The target is the NADH:ubiquinone oxidoreductase intermediate-associated protein 30 domain-containing protein from Chlorobiaceae.

Target sequence: MQERVICDFTNPQCLKWHSVDDEVMGGVSESRFQRGDDGAGVFEGVLSTRNSGGFASVRTFLKERDFRGFLGIRLLVKGDGRRYSFRIRNDDRYDGIVYRSDFQTVAGGWQEVDLPFNAFTASFRGRVIEDAEPLELASIVQIGVLISKEHSGAFRLEIKSIRAYGPEPDALKA

Starting minibinder sequence: MEELIRRLERTAGENPYHKETVERMKALLRQNPLDVYRIIMFLDELMNEHLAEGLGAENYEFFDQAADALVEFAEQ

Here is the predicted structure of the unmutated complex.
Amino acid sequence: MQERVICDFTNPQCLKWHSVDDEVMGGVSESRFQRGDDGAGVFEGVLSTRNSGGFASVRTFLKERDFRGFLGIRLLVKGDGRRYSFRIRNDDRYDGIVYRSDFQTVAGGWQEVDLPFNAFTASFRGRVIEDAEPLELASIVQIGVLISKEHSGAFRLEIKSIRAYGPEPDALKA
Amino acid sequence: MEELIRRLERTAGENPYHKETVERMKALLRQNPLDVYRIIMFLDELMNEHLAEGLGAENYEFFDQAADALVEFAEQ
């Protein structure tokens, strides 16, 4: 299986993530994405559910955008037992169709999570698009991680790597 | 900018929550007009996470219309 490293957090370009939180409505949810002591990226902050908020997210733009031939996203993460959402966008619009896949974390343990591209669901401004165009693998422009719909309080997700994974090499498949 | 602000104020109407939200948007935009992109991204994430049912129809319509105004302004 071929893997492509999407984020290696020793690379400064992988540290350019933008927070998108509920602060516009006077919410107190906040987040940051910084390199931790062990070389992982750390998405952490405080979640608040007041004022119909209750989300925190970070996004980044990719330079290498062509993922044809890959099957999905592979994460190596250490969570806090909360659920997170991985997000993909096929363009540089700030409000276009978003493709999402949720994953559950285990508190205190490193876990590998595979998010197949064909399992991502599409929405536009909160409207699920059942007949959406498939996720365009030739042009994955943005990726992101979001937390919402959880109890208020501190949250922490450590991300060691974000990779794309492909089929197993040769005829070894089982 | 002043046209965008007037459109946002009309969208808020007399709803106190929507008016407070617009006042916050105005404060951000007056400090840095490039915050239009941050506000668009915020509204997008908010709507995608709560859907119409979680926000209620009145709030959803407000956020959807506000996003339209902001996007149109940003695309000029």

Every structure and every effect on binding described here comes from computation, not from experiment.

## Variant 1: I40F

I40F, in binder helix 3, is predicted to weaken binding. The isoleucine rests against target Y94 and D95, whereas phenylalanine reaches only Y94. Nearby, binder M41 loses target Y94, and binder D44 leaves target D95 while gaining a salt bridge to R87. The ring may be too bulky to sit beside this loop without disturbing its neighbours. The starting sequence remains the working design.

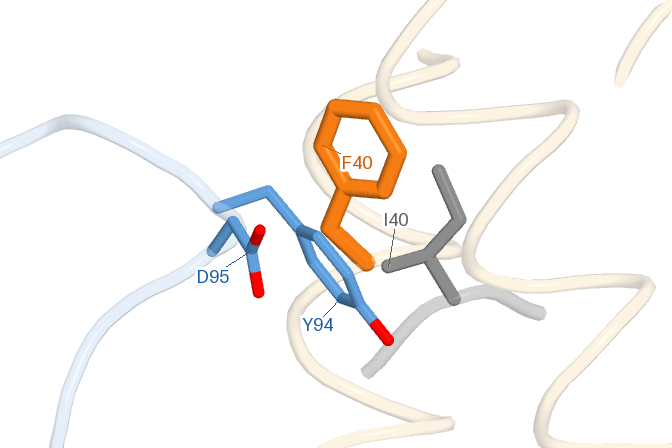
I40F beside target Y94 and D95, with the old side chain in gray, the new one in orange and target residues in blue. Each close-up shows one of several predicted models, with close polar atoms joined by dashes; only those that persist from model to model count as bonds in the text.

## Variant 2: R38Y/M41A

The helix 3 pair R38Y/M41A leaves predicted binding about the same and is not kept. Binder R38 has no steady partner, while tyrosine lies against target V20 and V24 and hydrogen-bonds to the D21 backbone. Alanine at 41 retains methionine's contacts with target V20 and Y94 but not R59. A gain and a loss may cancel, or neither may matter much.

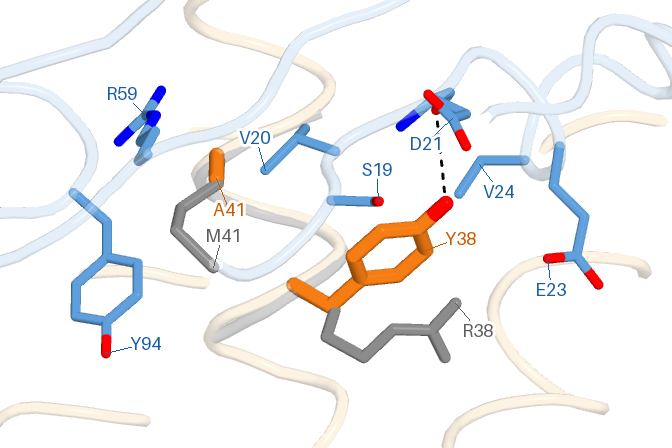
R38Y and M41A near target V20, D21, V24, R59 and Y94.

## Variant 3: H50F/E75D

Little change in binding is predicted for H50F/E75D, in helices 3 and 4. Phenylalanine gives up histidine's hydrogen bonds to the backbone of target S52 and G53 and finds no lasting contact, while the shorter acid at 75 keeps the salt bridge to target R93. Those hydrogen bonds appear to contribute little. The working design is unchanged.

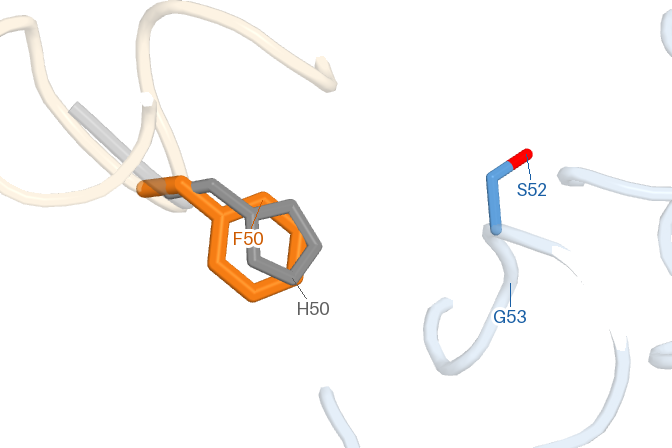
H50F beside target S52 and G53.

## Variant 4: D64N

D64N, in helix 4, is predicted to strengthen binding. The side chain's salt bridge to target R125 becomes a neutral hydrogen bond, and its backbone bond to that arginine persists. Elsewhere, binder E45 gains a salt bridge to target R89. Since binder D68 already pairs with R125, an amide may hold the arginine at a lower cost in shedding water than another acid. D64N enters the working design.

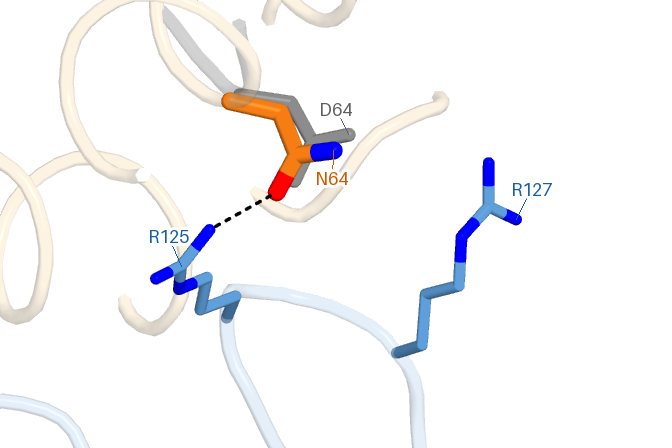
D64N with target R125 and R127.

## Variant 5: R24Y/F63Y

With R24Y/F63Y, in helices 2 and 4, predicted binding holds steady. Tyrosine at 24 covers target V24, M25 and G26 just as arginine does, and tyrosine at 63 meets target M25 just as phenylalanine does. Neither hydroxyl finds a partner on the target, which may explain the indifference. Neither mutation is retained.

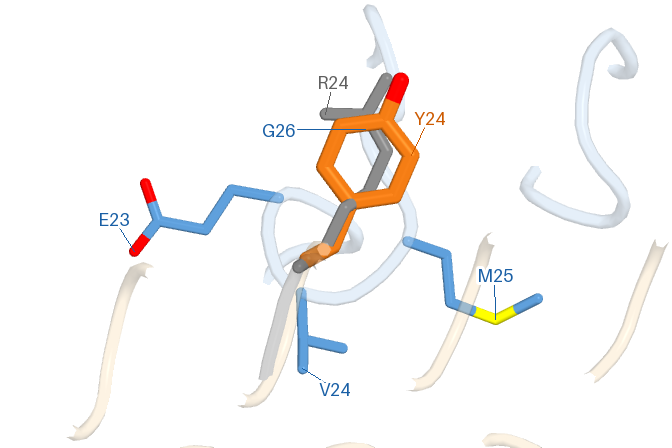
R24Y alongside target E23, V24, M25 and G26.

## Variant 6: R38N/N48W

Combining R38N/N48W in helix 3 is predicted to weaken binding, so the pair is dropped. Position 38 loses the salt bridge it makes to target E23 in the working design. Binder N48 hydrogen-bonds to target S123 and the backbone of R125 and G126, and tryptophan replaces those bonds with surface contact along target R100, S123, G126 and V128. Binder D44 also loses its bridge to target R59 and gains one to R100. Loss of the amide's bonds is a plausible cause, though the mutations are not separated.

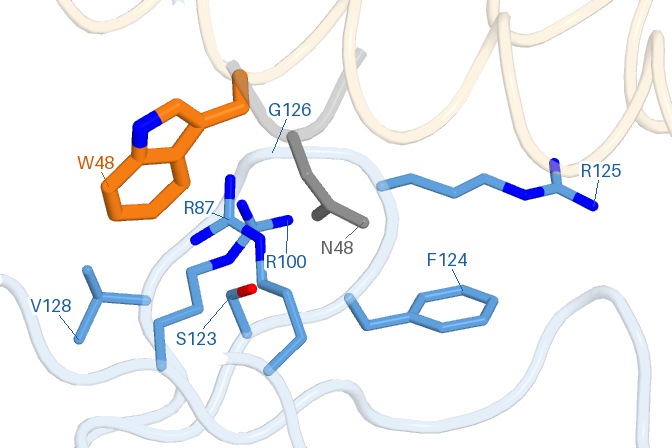
N48W among target R100, S123, R125, G126 and V128.

## Variant 7: D44Q/M47W

D44Q/M47W, also in helix 3, is predicted to weaken binding greatly. Binder D44 forms salt bridges with target R59 and R89, while glutamine offers only hydrogen bonds to R89 and the Y94 backbone. Binder E45 loses its bridge to R89 too. Tryptophan at 47 keeps methionine's contact with target R125 and adds backbone bonds to G126 and R127. The lost charge pairing seems the likelier cause, but the bulky ring cannot be excluded. Both mutations are discarded.

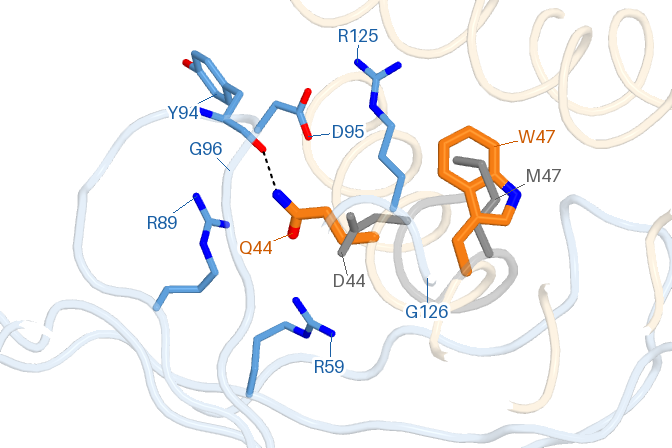
D44Q and M47W with target R59, R89, Y94, R125 and G126.

## Variant 8: T21W

Weaker binding is predicted for T21W in helix 2. Threonine only grazes target V24, and tryptophan settles against target M25. Farther away, binder H50 and A52 lose their hydrogen bonds to the backbone of target S52 and G126, respectively. The large ring may shift how the binder sits, and threonine stays.

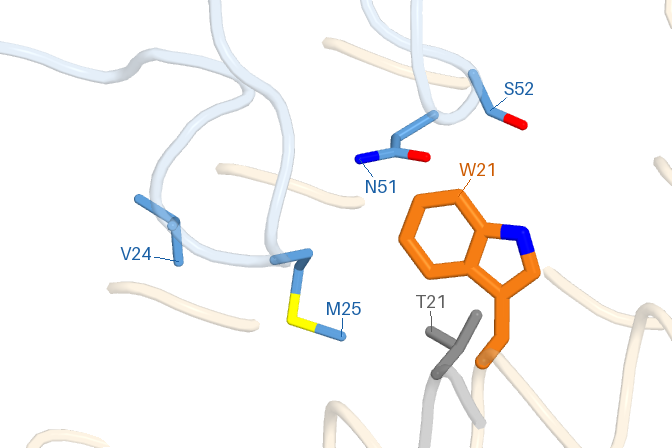
T21W near target V24, M25, N51 and S52.

## Variant 9: L28V/M41Y

L28V/M41Y, in helices 2 and 3, is predicted to weaken binding sharply and is not adopted. The direct contacts explain little: position 28 still brushes target V24, and position 41 still meets target V20, R59 and Y94. However, the salt bridges from binder D44 to target R59 and from binder E45 to target R89 disappear. Tyrosine may crowd this charged cluster, or valine may support helix 2 less well than leucine.

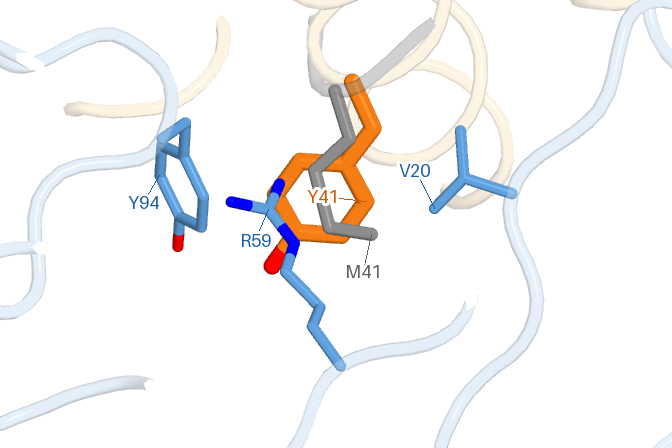
M41Y with target V20, R59 and Y94.

## Variant 10: F42V

F42V, in helix 3, makes no clear difference to predicted binding. Phenylalanine spans target D21, D22, V24, M25 and F55, of which valine retains only V24. Binder T21 and L43 pick up contact with target M25, which may compensate. A residue with a broad footprint is therefore not necessarily essential, although F42 remains in the working design.

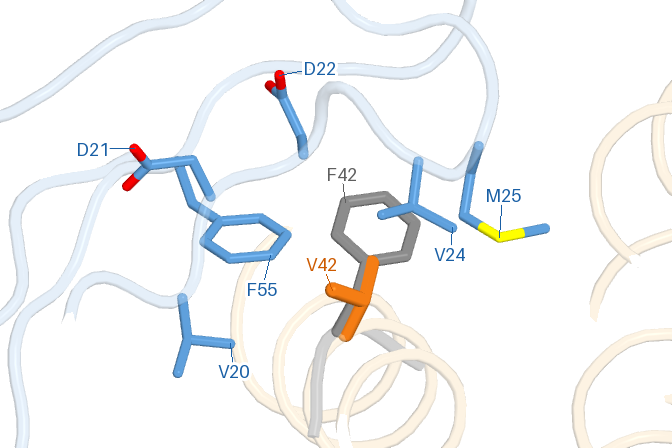
F42V among target D21, D22, V24, M25 and F55.

## Variant 11: L46I/N64W

The pair L46I/N64W, in helices 3 and 4, is predicted to weaken binding. Isoleucine preserves leucine's contact with target F55. Tryptophan lies along target F124, R125 and R127 but gives up asparagine's hydrogen bonds to R125, and the bridge from binder E45 to target R89 is lost. This suggests that position 64 suits a small polar group, though L46I may share the cost. The pair is set aside.

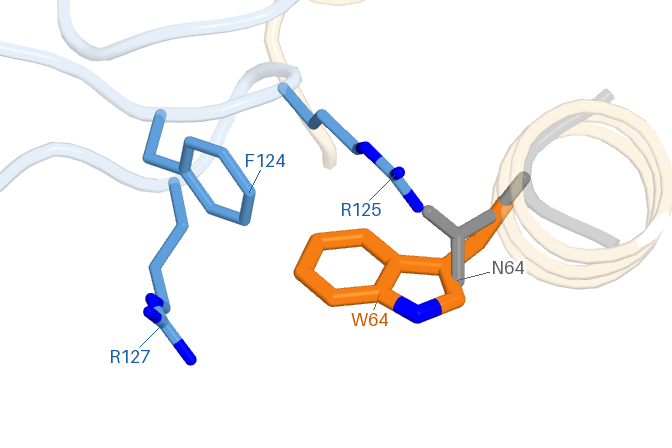
N64W beside target F124, R125 and R127.

## Variant 12: E49A

Stronger binding is predicted for E49A in helix 3, even though it removes salt bridges to target R87 and R100. Alanine keeps the contact with target L146 and adds F55. Binder E45 also settles against target R59, and binder A67 against target R125. A small, helix-favoring side chain may suit this hydrophobic spot better than a charge that must give up water. E49A joins D64N in the working design.

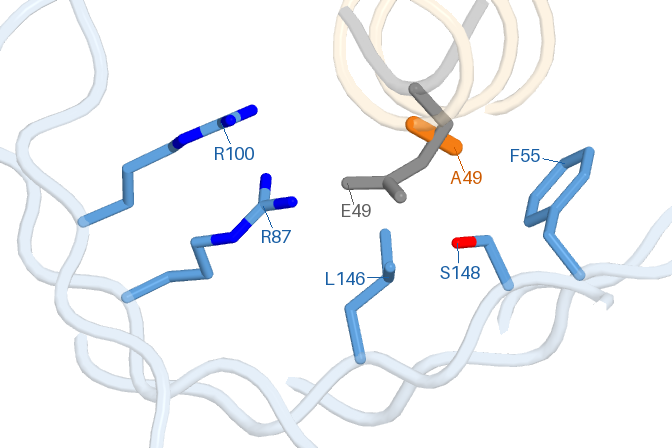
E49A with target F55, R87, R100, L146 and S148.

## Variant 13: L28A

L28A, in helix 2, is predicted to weaken binding severely. Leucine touches target V24, but the alanine variant cannot be placed reliably on the target, so its contacts are unknown. So modest a contact hardly explains the result, and leucine may also help hold the binder's helices together. L28 stays.

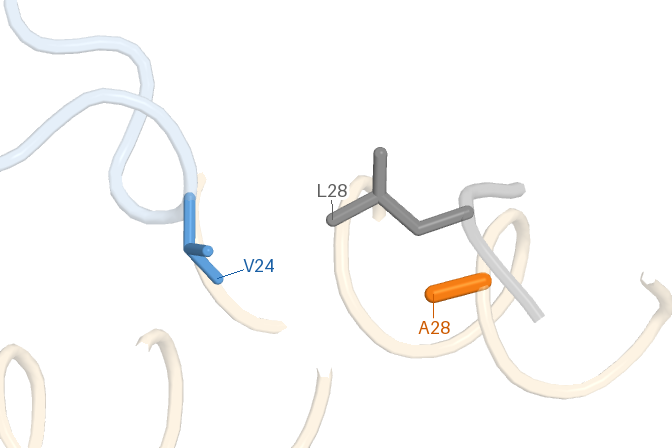
L28A near target V24, with the variant laid onto the earlier design's pose.

## Variant 14: N48E/A52I

Predicted binding is essentially unchanged by N48E/A52I, in helix 3 and the following loop. Glutamate keeps asparagine's hydrogen bonds to target S123 and the R125 and G126 backbone, and adds salt bridges to target R87 and R100. Isoleucine at 52 trades a backbone bond to target G126 for contact with R127. As at position 49, pairing with R87 and R100 brings no evident benefit, although A52I could mask one. Neither mutation is carried forward.

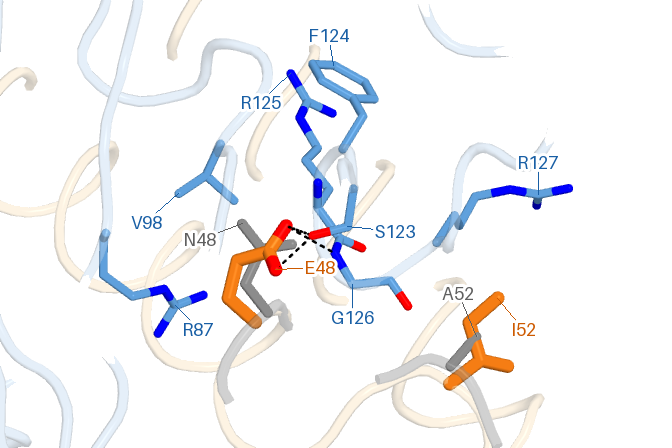
N48E and A52I near target R87, S123, R125, G126 and R127.

## Variant 15: Y17F

Y17F, in helix 2, is predicted to leave binding much as it is. Either ring leans on target M25, so the hydroxyl appears dispensable. The working design keeps tyrosine.

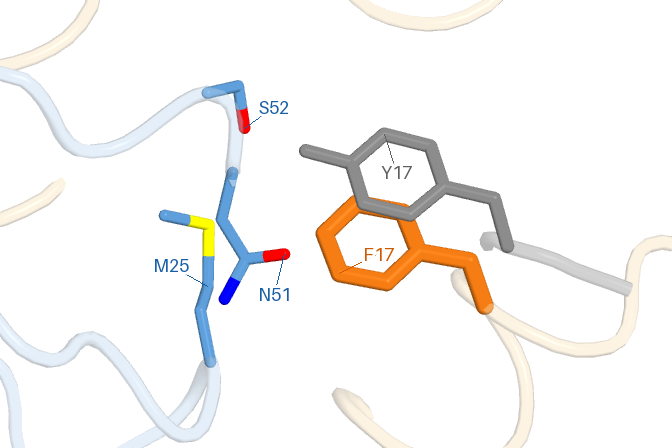
Y17F with target M25, N51 and S52.

## Variant 16: I40W/N64E

Together, I40W/N64E in helices 3 and 4 are predicted to weaken binding. Like phenylalanine at 40, tryptophan keeps target Y94, loses D95 and leaves binder M41 out of touch with Y94. Binder D44 loses its bridge to target R59 and sits near the like charge of target D95. Glutamate at 64 replaces the hydrogen bonds to target R125 with a salt bridge. Earlier variants argue against both a ring at 40 and an acid at 64, so either could contribute, and neither is kept.

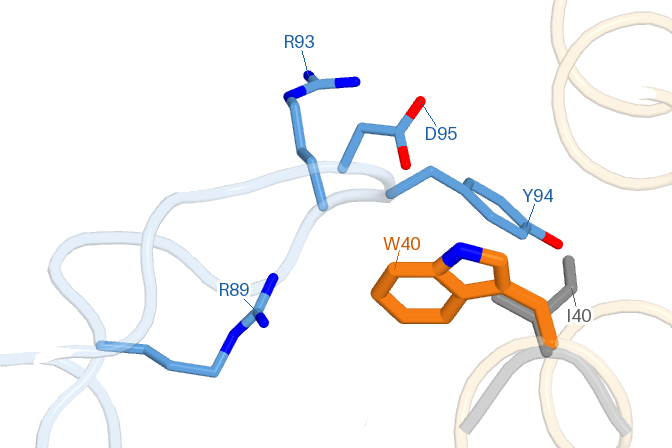
I40W beside target R89, R93, Y94 and D95.

## Variant 17: Y17F/L51G

Y17F/L51G is predicted to strengthen binding, and both mutations enter the working design. Position 17 still meets target M25. In the loop after helix 3, leucine lies against target R100 and G126, whereas glycine only skims G126. Binder A49 gains a backbone hydrogen bond to target S148, and binder H50 bonds to the target G54 backbone, while binder A52 loses its bond to G126. Because Y17F alone is neutral, L51G probably drives the gain, perhaps by letting the helix end settle differently.

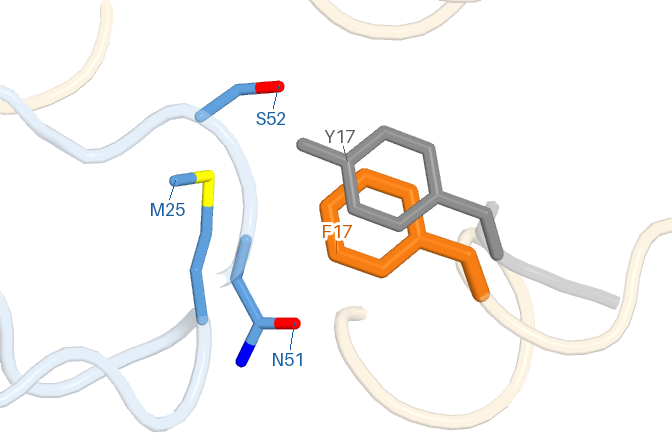
Y17F near target M25, N51 and S52.

## Variant 18: F17L

F17L, in helix 2, has no appreciable effect on predicted binding. Leucine loses the ring's contact with target M25, as does binder L46 its own, suggesting that neither contact carries much weight. F17 is retained.

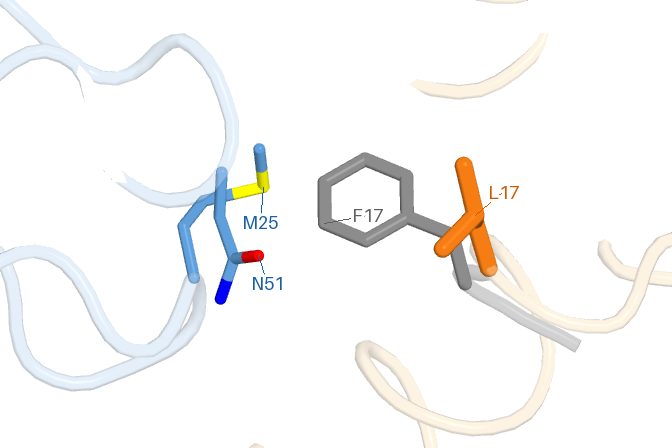
F17L beside target M25 and N51.

## The resulting design

The best design overall carries Y17F/E49A/L51G/D64N. It is predicted to bind far more strongly than the start, and its interface is modelled with confidence.

Final sequence: MEELIRRLERTAGENPFHKETVERMKALLRQNPLDVYRIIMFLDELMNAHGAEGLGAENYEFFNQAADALVEFAEQ

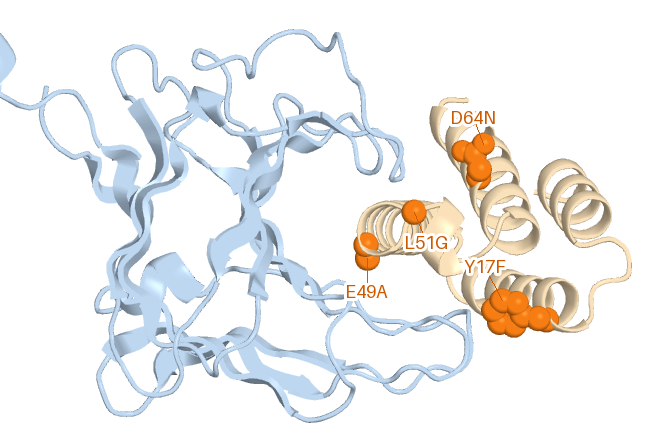
The whole final complex, with the target in pale blue, the binder in pale orange and side chains that differ from the start as orange spheres.

## What the predictions favor

Binder helix 3 carries most of the interface. The predictions favor keeping the acids D44 and E45 opposite target R59 and R89, with the aliphatic I40 and M41 against target Y94. Position 48 appears to suit a polar side chain that bonds to target S123 and the neighbouring backbone. Small residues are preferred just beyond it: alanine at 49 against target F55 and L146, and probably glycine at 51.

On the flanking helices, the predictions favor leucine at 28 and a neutral amide at 64 facing target R125. Binder positions 17, 24, 42, 50, 63 and 75 tolerate the substitutions tried, several of them only tested in pairs.

The clearest things to avoid are alanine at 28, an aromatic ring at 40 and tryptophan at 21. Paired mutations also caution against neutralizing D44, placing tyrosine at 41, or placing tryptophan at 47, 48 or 64. Although this site is rich in arginine, the predictions do not reward an acid for each one, and at positions 49 and 64 they favor giving up the charge.